A binder to this Lrp/AsnC family transcriptional regulator from Eubacteriales faced a chemically mixed site, spread over helix and strand. Its nonpolar side chains offered packing, while its polar groups would need new hydrogen-bond partners if stripped of water. Every structure and binding effect described here was predicted by computation, not measured.

Target sequence: MDTTDRRILRILQQDARITMTALAEQISMSVPATAERVHRLEEQQVIRGYHADISAAATGYEIEVMMLVTAHAGAEQSLCQLIEDRPEVVAAWDLAGRTGLMLRVICKDMASFQTLVESFQQVATTESYFCLHQRKGAQFPLEDV

Starting binder, a 71-residue miniprotein: RRKLSNIKDPKQRGKALTVAYKLLKESGEYELLNLTVAAILAEIPPEDVDEESMAALDEVAEKIEKILAAN

Folding the sequences together gives this model.
Amino acid sequence: MDTTDRRILRILQQDARITMTALAEQISMSVPATAERVHRLEEQQVIRGYHADISAAATGYEIEVMMLVTAHAGAEQSLCQLIEDRPEVVAAWDLAGRTGLMLRVICKDMASFQTLVESFQQVATTESYFCLHQRKGAQFPLEDV
Amino acid sequence: RRKLSNIKDPKQRGKALTVAYKLLKESGEYELLNLTVAAILAEIPPEDVDEESMAALDEVAEKIEKILAAN
């Protein structure tokens, strides 16, 4: 991956809907050469996909929680299945150590959150941390050259 | 006093959670919000809560009770 590829990634990270023409102008390359580079980055899985960044609030989801879950003894598979089955769990990470998993949970209201947590509590100990304000969005650190 | 952690009826817990979320989010008391929800959902044992925090929880419990009684 060269300097030009890194510039493409920086631009796409800010505006994935940029036209190929505008992208080519910004990197001082022809449209065909620019397109070839973008396609190669996609084929090589350097660019793994494109997704809309959707507002939970604007779509009626008032509750966002980071939830630590630690499976009860012998309930690890049941916990993993519950994580897979619940659409309210929008992300999950395995953590090093004894904690188990960190879940990102999005619910419409406190009633639906209560139901979700109580379901998890059948198979796990939970710790819930309400998300208030996203201070910084996800941005990959791409160095200038 | 452990009034919030002794709500046995799931429907009453849900009402308490809803009032607590609105009350404490609007007042900007976010650490107290997490603690209050943890108490209602039994995520934290009462013995792990220090005296100052327990006093704050008792005050929140009174506010929630008044709001629920008014509605």

Each round modified the baseline, the best design so far. Substituted residues are always the binder's, and the residues they contact are the target's.

## Round 1

The substitutions were arginine 13 to leucine, lysine 25 to arginine, leucine 41 to methionine and glutamate 43 to glutamine. In helix 1, Arg13 had formed a salt bridge with Glu118 and Lys25 had grazed Glu62. Leu41 in helix 2 had packed against Val117, and Glu43, in a loop, had hydrogen-bonded to Thr126 and Ser128.

The variant greatly underperformed in silico, with no reliable binding pose. Removing two interface charges may have been costly.

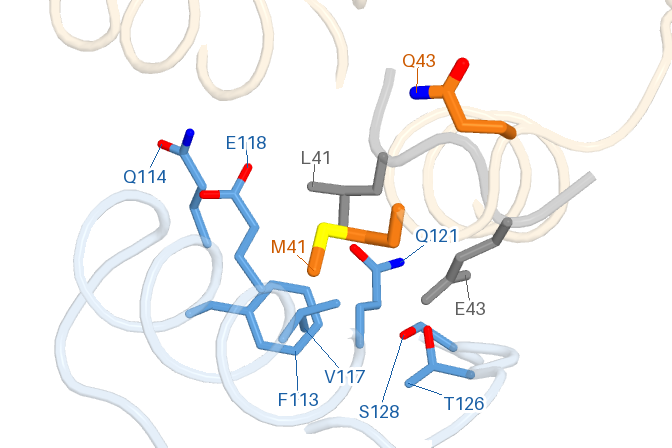
Glutamate 43 to glutamine and leucine 41 to methionine, overlaid on the baseline pose near Val117, Thr126 and Ser128, with old side chains gray, new ones orange and target residues blue. Throughout, dashed lines are the polar contacts of just the one model drawn; only those that persist from model to model count as bonds in the text.

## Round 2

Leucine 17 went to lysine, tyrosine 21 to glutamate, valine 37 to phenylalanine and glutamate 43 to aspartate. Leu17 had packed on Met110 and Gln114, Tyr21 on Ile63, Met110 and Phe130, and Val37 on Phe130. Glu43 had bound the Thr126–Ser128 strand.

In silico, this design fell far short of the baseline and could not be placed confidently. Charges probably suited the nonpolar patch around Met110 poorly.

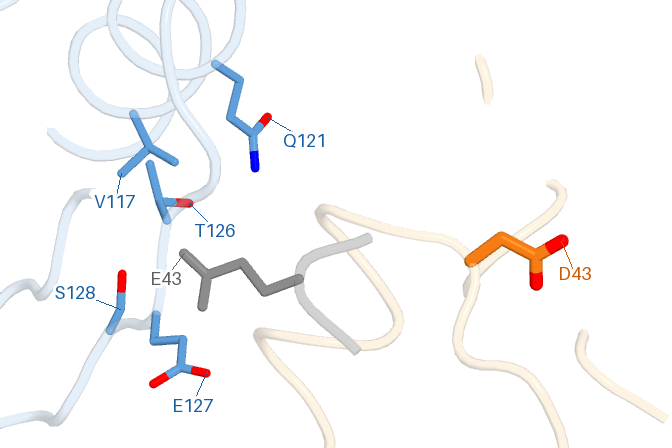
Glutamate 43 to aspartate, overlaid on the baseline pose beside Thr126, Glu127 and Ser128.

## Round 3

This round changed proline 10 to arginine, tyrosine 21 to leucine, tyrosine 30 to aspartate and leucine 41 to isoleucine. Pro10 had made a backbone hydrogen bond to Gln114, while the others had rested on Phe130, Leu132 and Val117, respectively.

It underperformed badly in silico, leaving the pose uncertain. Losing two aromatic rings plausibly removed too much packing surface.

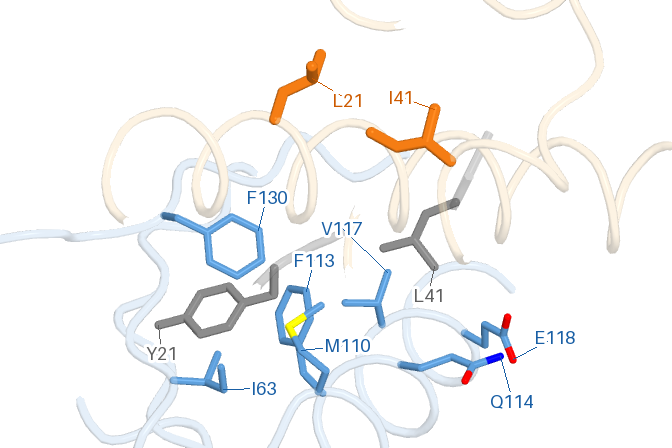
Tyrosine 21 to leucine and leucine 41 to isoleucine, overlaid on the baseline pose near Ile63, Val117 and Phe130.

## Round 4

The substitutions were asparagine 34 to glutamine and methionine 54 to glutamine. Asn34 in helix 2 had hydrogen-bonded to the Phe130 backbone, while Met54 in helix 3 had no steady contact.

The pair outperformed the baseline in silico and was carried forward. Gln34 bonded to the backbones of both Ser128 and Phe130 and packed on Tyr129. An amide can both donate and accept hydrogen bonds, which probably suited this strand, although Gln54 may have contributed without touching the target.

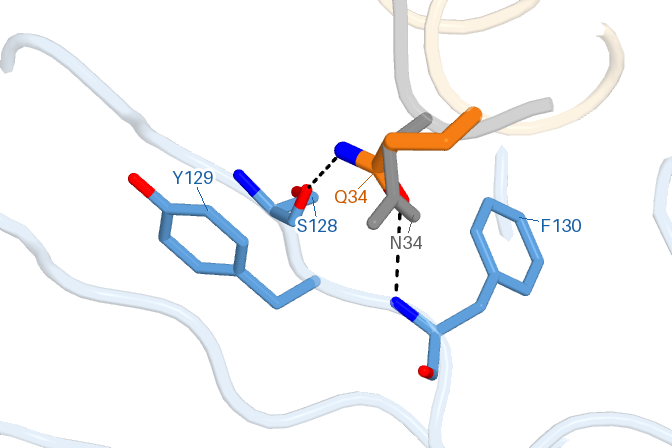
Asparagine 34 to glutamine beside Ser128, Tyr129 and Phe130.

## Round 5

Helix 1 received proline 10 to asparagine, arginine 13 to lysine, leucine 17 to lysine and threonine 18 to glutamine. The old residues had met Gln114, Glu118, Met110 and, faintly, Ala111, respectively.

The result underperformed by a wide margin in silico, without a dependable pose. Placing lysine against Met110 was again a possible cause.

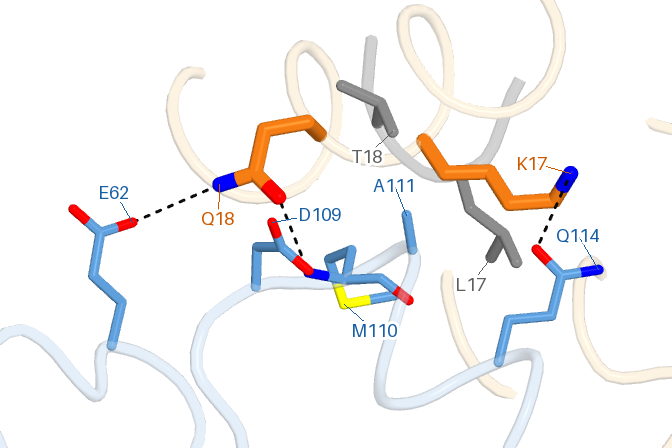
Leucine 17 to lysine and threonine 18 to glutamine near Met110, Ala111 and Gln114.

## Round 6

Next came glycine 14 to alanine, leucine 41 to isoleucine, alanine 42 to glycine and leucine 68 to isoleucine. Gly14 and Leu41 had made backbone hydrogen bonds to Gln114 and Gln121, respectively, and Leu41 had packed on Val117. The other two lacked steady contacts.

This variant outperformed in silico and became the baseline. Ala14 added packing on Ala111, Ile41 also reached Phe113, and Arg13 gained a hydrogen bond to Gln114. Tyr21 and Gln34 lost their bonds to the Glu62 and Phe130 backbones. Closer nonpolar packing may have outweighed those losses, and Ile41 alone seemed unlikely to explain round 3.

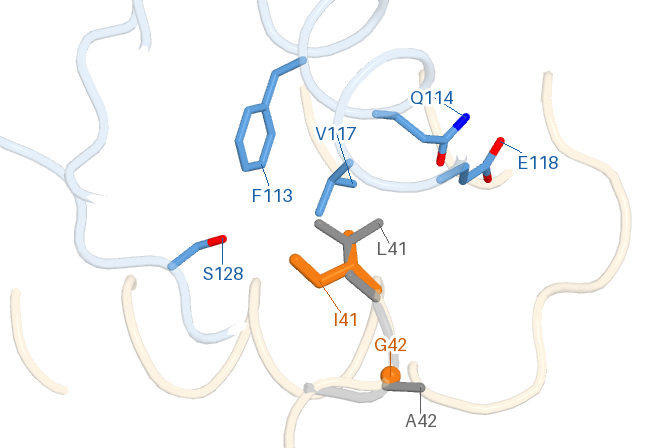
Leucine 41 to isoleucine and alanine 42 to glycine near Phe113, Val117 and Ser128.

## Round 7

Tyrosine 30 went to arginine, glutamine 34 to asparagine, isoleucine 41 to glutamine and glutamate 43 to glutamine. Tyr30 had covered Leu132, Ile41 had covered Phe113 and Val117, and the other two had bonded to Ser128.

The design heavily underperformed in silico, and no clear pose emerged. Polar replacements at two nonpolar contacts probably compounded the loss of the carboxylate.

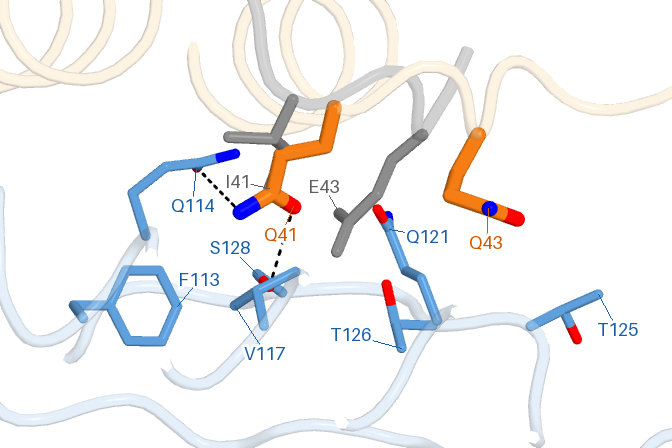
Glutamate 43 to glutamine and isoleucine 41 to glutamine near Phe113, Val117 and Thr126.

## Round 8

Isoleucine 41 to methionine, facing Phe113 and Val117, was paired with glutamate 43 to histidine, facing Thr126 and Ser128.

In silico the pair greatly underperformed, yielding no trustworthy pose. Methionine preserved nonpolar character, so suspicion fell more on the histidine.

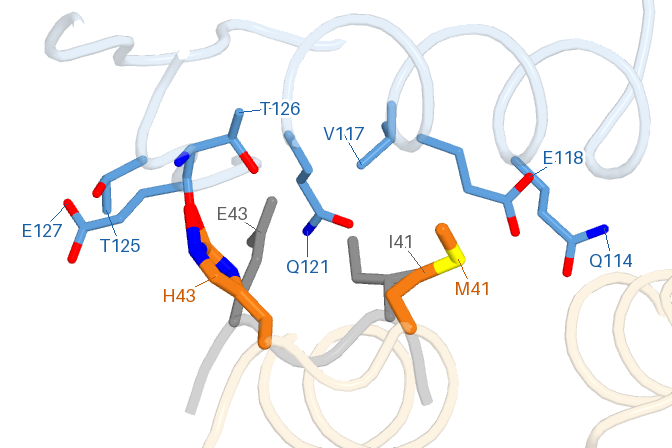
Glutamate 43 to histidine and isoleucine 41 to methionine near Val117, Gln121 and Thr126.

## Round 9

The substitutions were alanine 14 to valine and leucine 17 to valine. Ala14 had packed on Ala111, and Leu17 on Met110 and Gln114.

The variant underperformed in silico. Val14 packed on Ala111 and Gln114, but Val17 kept only Met110. Hydrogen bonds to Gln114 disappeared, as did the contact between Ile41 and Phe113. Branching close to the backbone may have shifted helix 1.

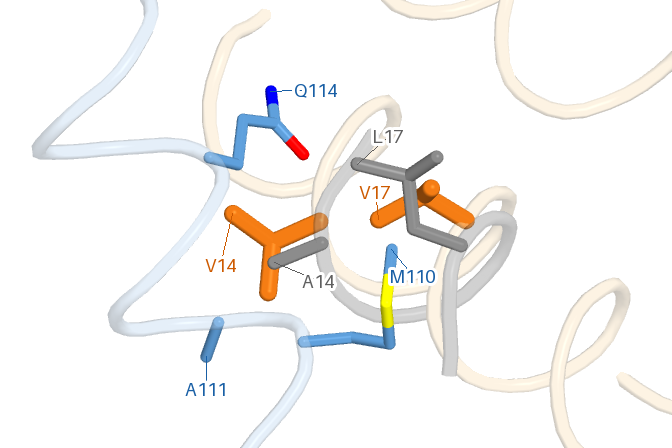
Alanine 14 to valine and leucine 17 to valine beside Met110, Ala111 and Gln114.

## Round 10

This round combined threonine 18 to serine, isoleucine 41 to valine and glutamate 43 to tyrosine. Thr18 had brushed Met110 and Ala111, Ile41 had packed on Phe113 and Val117, and Glu43 had bound the strand.

It underperformed severely in silico, with its placement unresolved. A bulky phenol probably could not reproduce the carboxylate's hydrogen bonds.

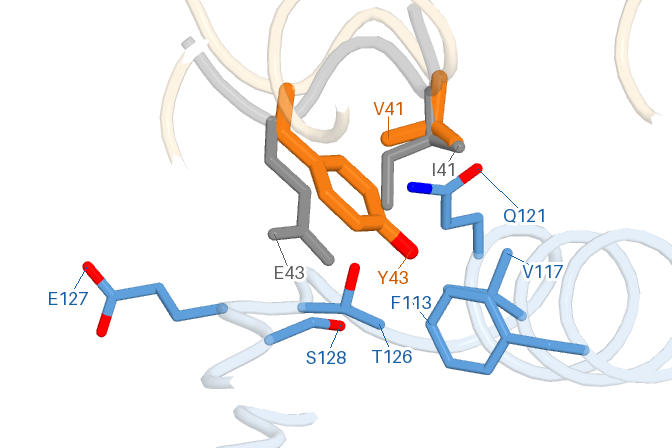
Glutamate 43 to tyrosine and isoleucine 41 to valine, overlaid on the baseline pose near Phe113, Val117 and Ser128.

## Round 11

Threonine 18 went to valine and glutamate 43 to histidine. Thr18 had only skimmed the target, whereas Glu43 had bonded to Thr126 and Ser128.

The design greatly underperformed in silico and lacked a credible pose. Since valine resembles threonine in shape, this was the strongest hint that Glu43 mattered.

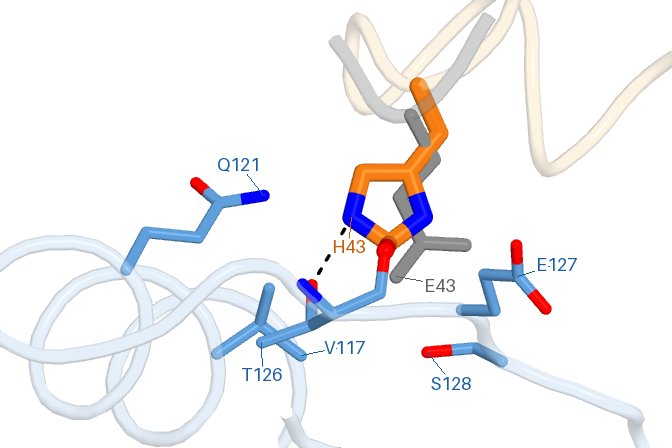
Glutamate 43 to histidine beside Thr126, Glu127 and Ser128.

## Round 12

The substitutions were proline 10 to arginine, alanine 14 to glutamate, glutamine 34 to arginine and alanine 61 to glutamate. Pro10 and Ala14 had bonded to Gln114, Gln34 had met Ser128 and Tyr129, and Ala61 had no steady partner.

Together they underperformed in silico. Arg10 added a salt bridge to Glu118 and a hydrogen bond to Thr115, and Glu14 kept alanine's contacts. However, Arg34 lost the Ser128 bond, Arg13 its Gln114 bond, and Val37 a contact with Met110. The new, probably exposed, polar contacts apparently did not compensate.

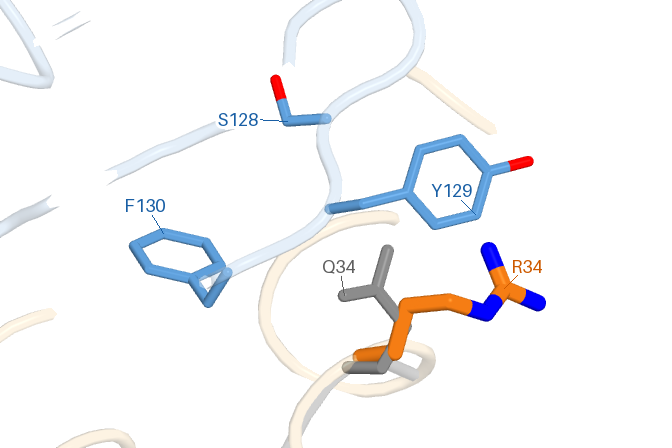
Glutamine 34 to arginine beside Ser128, Tyr129 and Phe130.

## Round 13

Alanine 14 went to serine, leucine 17 to isoleucine, tyrosine 21 to leucine and tyrosine 30 to phenylalanine. The first three had covered Ala111, Met110, Ile63 and Phe130 between them, and Tyr30 had lain on Leu132.

In silico, the variant underperformed markedly. Ser14 and Ile17 packed on Met110, Ile17 also reached Phe130, and Phe30 kept Leu132. Leu21 retained only Phe130, and Ile41 lost Phe113 and Val117, suggesting that the reshaped surface had reseated the binder.

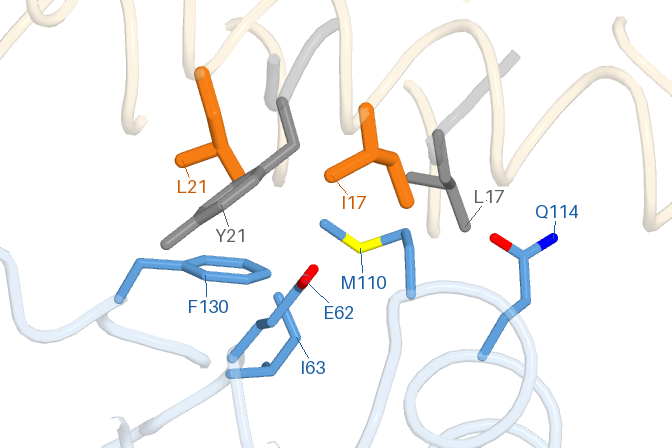
Tyrosine 21 to leucine and leucine 17 to isoleucine near Ile63, Met110 and Phe130.

## Round 14

Next were alanine 14 to isoleucine, valine 37 to glutamate and glutamate 43 to aspartate. Ala14 had touched Ala111, Val37 had packed on Met110 and Phe130, and Glu43 had bound Thr126 and Ser128.

The design underperformed drastically in silico, with no settled pose. Glu37 may have buried a charge, and aspartate may have been too short for the strand.

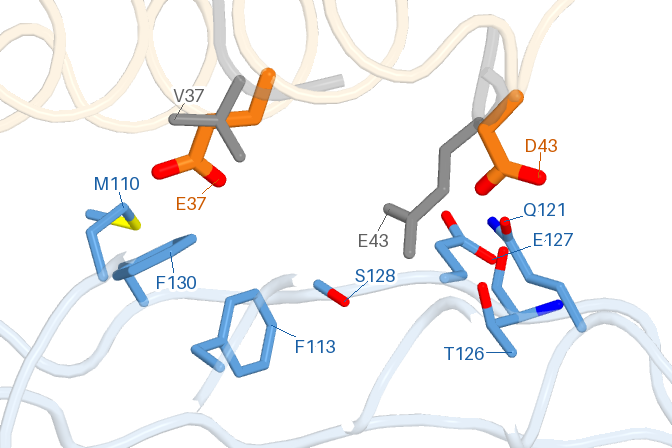
Glutamate 43 to aspartate and valine 37 to glutamate near Met110, Ser128 and Phe130.

## Round 15

The substitutions were serine 5 to phenylalanine, glutamine 34 to asparagine and isoleucine 40 to methionine. Only Gln34 had made steady contacts, with the Ser128 backbone and Tyr129.

The variant outperformed the baseline in silico and replaced it. Asn34 bonded to both the Ser128 and Phe130 backbones, and Arg13 gained packing on Gln114. Either amide could therefore make both bonds, perhaps depending on its surroundings. Phe5 and Met40 stayed off the target, so contacts could not explain any part they played.

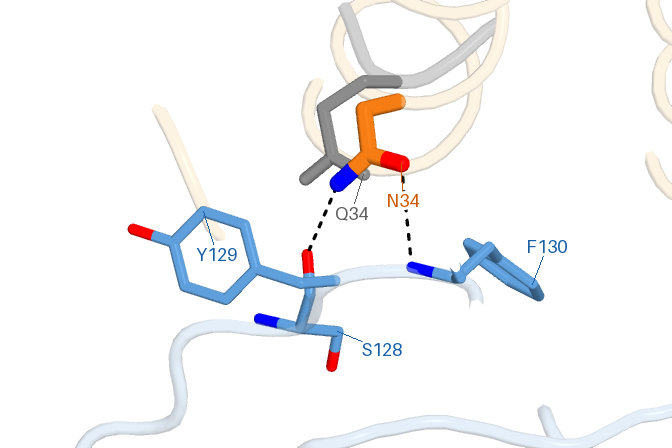
Glutamine 34 to asparagine beside Ser128, Tyr129 and Phe130.

## Round 16

Proline 10 went to alanine, alanine 14 to threonine, leucine 33 to phenylalanine and glutamate 43 to aspartate. The old residues had met Gln114, Ala111, Leu132 (lightly) and the Thr126–Ser128 strand, respectively.

This set greatly underperformed in silico and gave no convincing pose. As in rounds 2 and 14, preserving the charge at 43 was not enough, perhaps because reach also mattered.

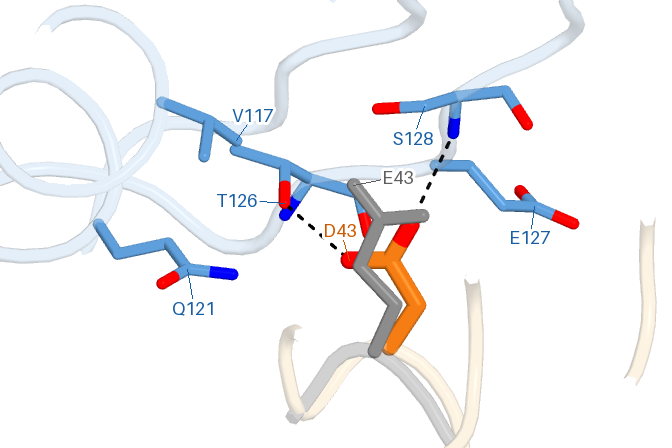
Glutamate 43 to aspartate beside Thr126, Glu127 and Ser128.

## Round 17

This round made tyrosine 21 to leucine, valine 37 to serine and glutamate 43 to valine. Tyr21 and Val37 had shared Met110 and Phe130, while Glu43 had bonded to the strand.

In silico it underperformed by a large margin, with its pose in doubt. Nonpolar packing and hydrogen bonding had probably suffered together.

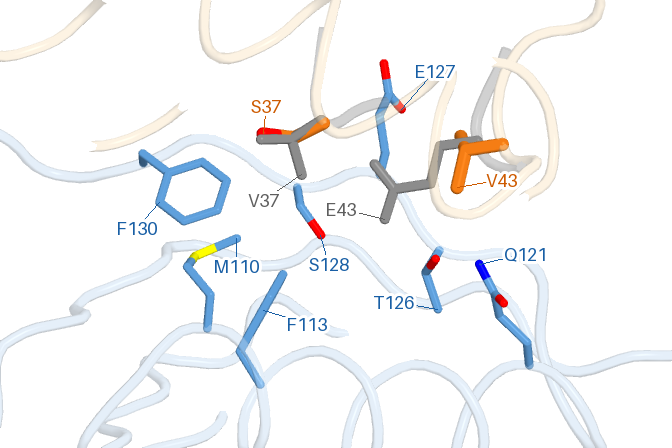
Glutamate 43 to valine and valine 37 to serine, overlaid on the baseline pose near Met110, Ser128 and Phe130.

## Round 18

The substitutions were proline 10 to leucine, alanine 14 to histidine, threonine 18 to valine and asparagine 34 to tyrosine. The first three had touched Gln114, Ala111 and, barely, Met110, and Asn34 had bridged Ser128 and Phe130.

The variant sharply underperformed in silico. Leu10 only grazed Glu118, His14 packed on Gln114, and Val18 remained peripheral. Tyr34 packed on Tyr129 but made neither backbone bond, probably a poor exchange.

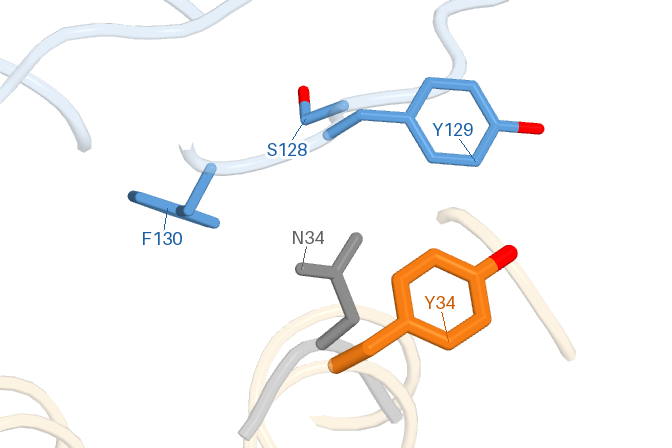
Asparagine 34 to tyrosine beside Ser128, Tyr129 and Phe130.

## Round 19

Leucine 17 went to lysine, tyrosine 30 to glutamate, asparagine 34 to glutamate and valine 37 to isoleucine. Leu17 and Val37 had packed on Met110, Tyr30 had covered Leu132, and Asn34 had bonded to the target's backbone.

The design greatly underperformed in silico and had no reliable pose even with Glu43 intact, plausibly because new charges faced uncharged partners.

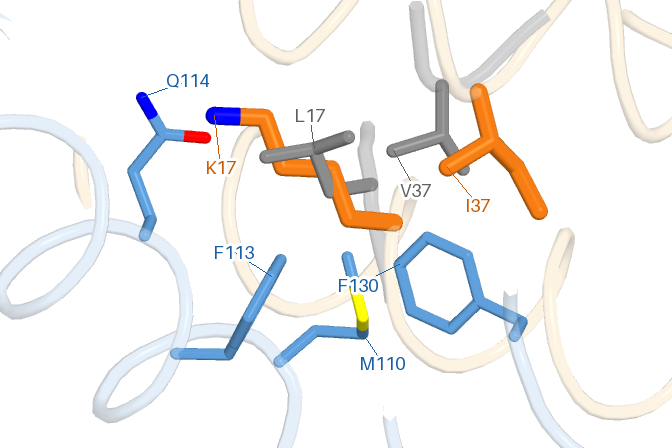
Leucine 17 to lysine and valine 37 to isoleucine near Met110, Phe113 and Phe130.

## What the predictions favored

The best design came from round 15 and included the gains of rounds 4 and 6, with position 34 restored to asparagine. It far outperformed the start in silico, and its interface was predicted with confidence.

Final binder: RRKLFNIKDPKQRAKALTVAYKLLKESGEYELLNLTVAAMIGEIPPEDVDEESQAALDEVAEKIEKIIAAN

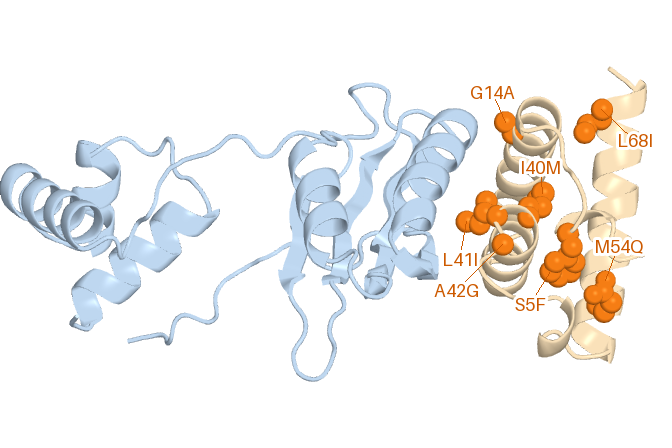
The final complex, with the target pale blue, the binder pale orange and side chains that differ from the start as orange spheres.

Because substitutions always came in groups, individual preferences remained inferences. The predictions favored a nonpolar center, with binder Leu17, Tyr21 and Val37 over target Met110 and Phe130. Around it, Ile41 packed on Phe113 and Val117, an aromatic ring at 30 on Leu132, and a small alanine at 14 on Ala111.

At the polar margins, they favored binder Arg13 against target Gln114 and Glu118, an amide at 34 against the strand backbone, and glutamate at 43 against Thr126 and Ser128. Every variant that replaced Glu43 lost its predicted pose. The predictions also argued against charges in the nonpolar center, a smaller residue at 21, and bulky side chains at 14 or 34.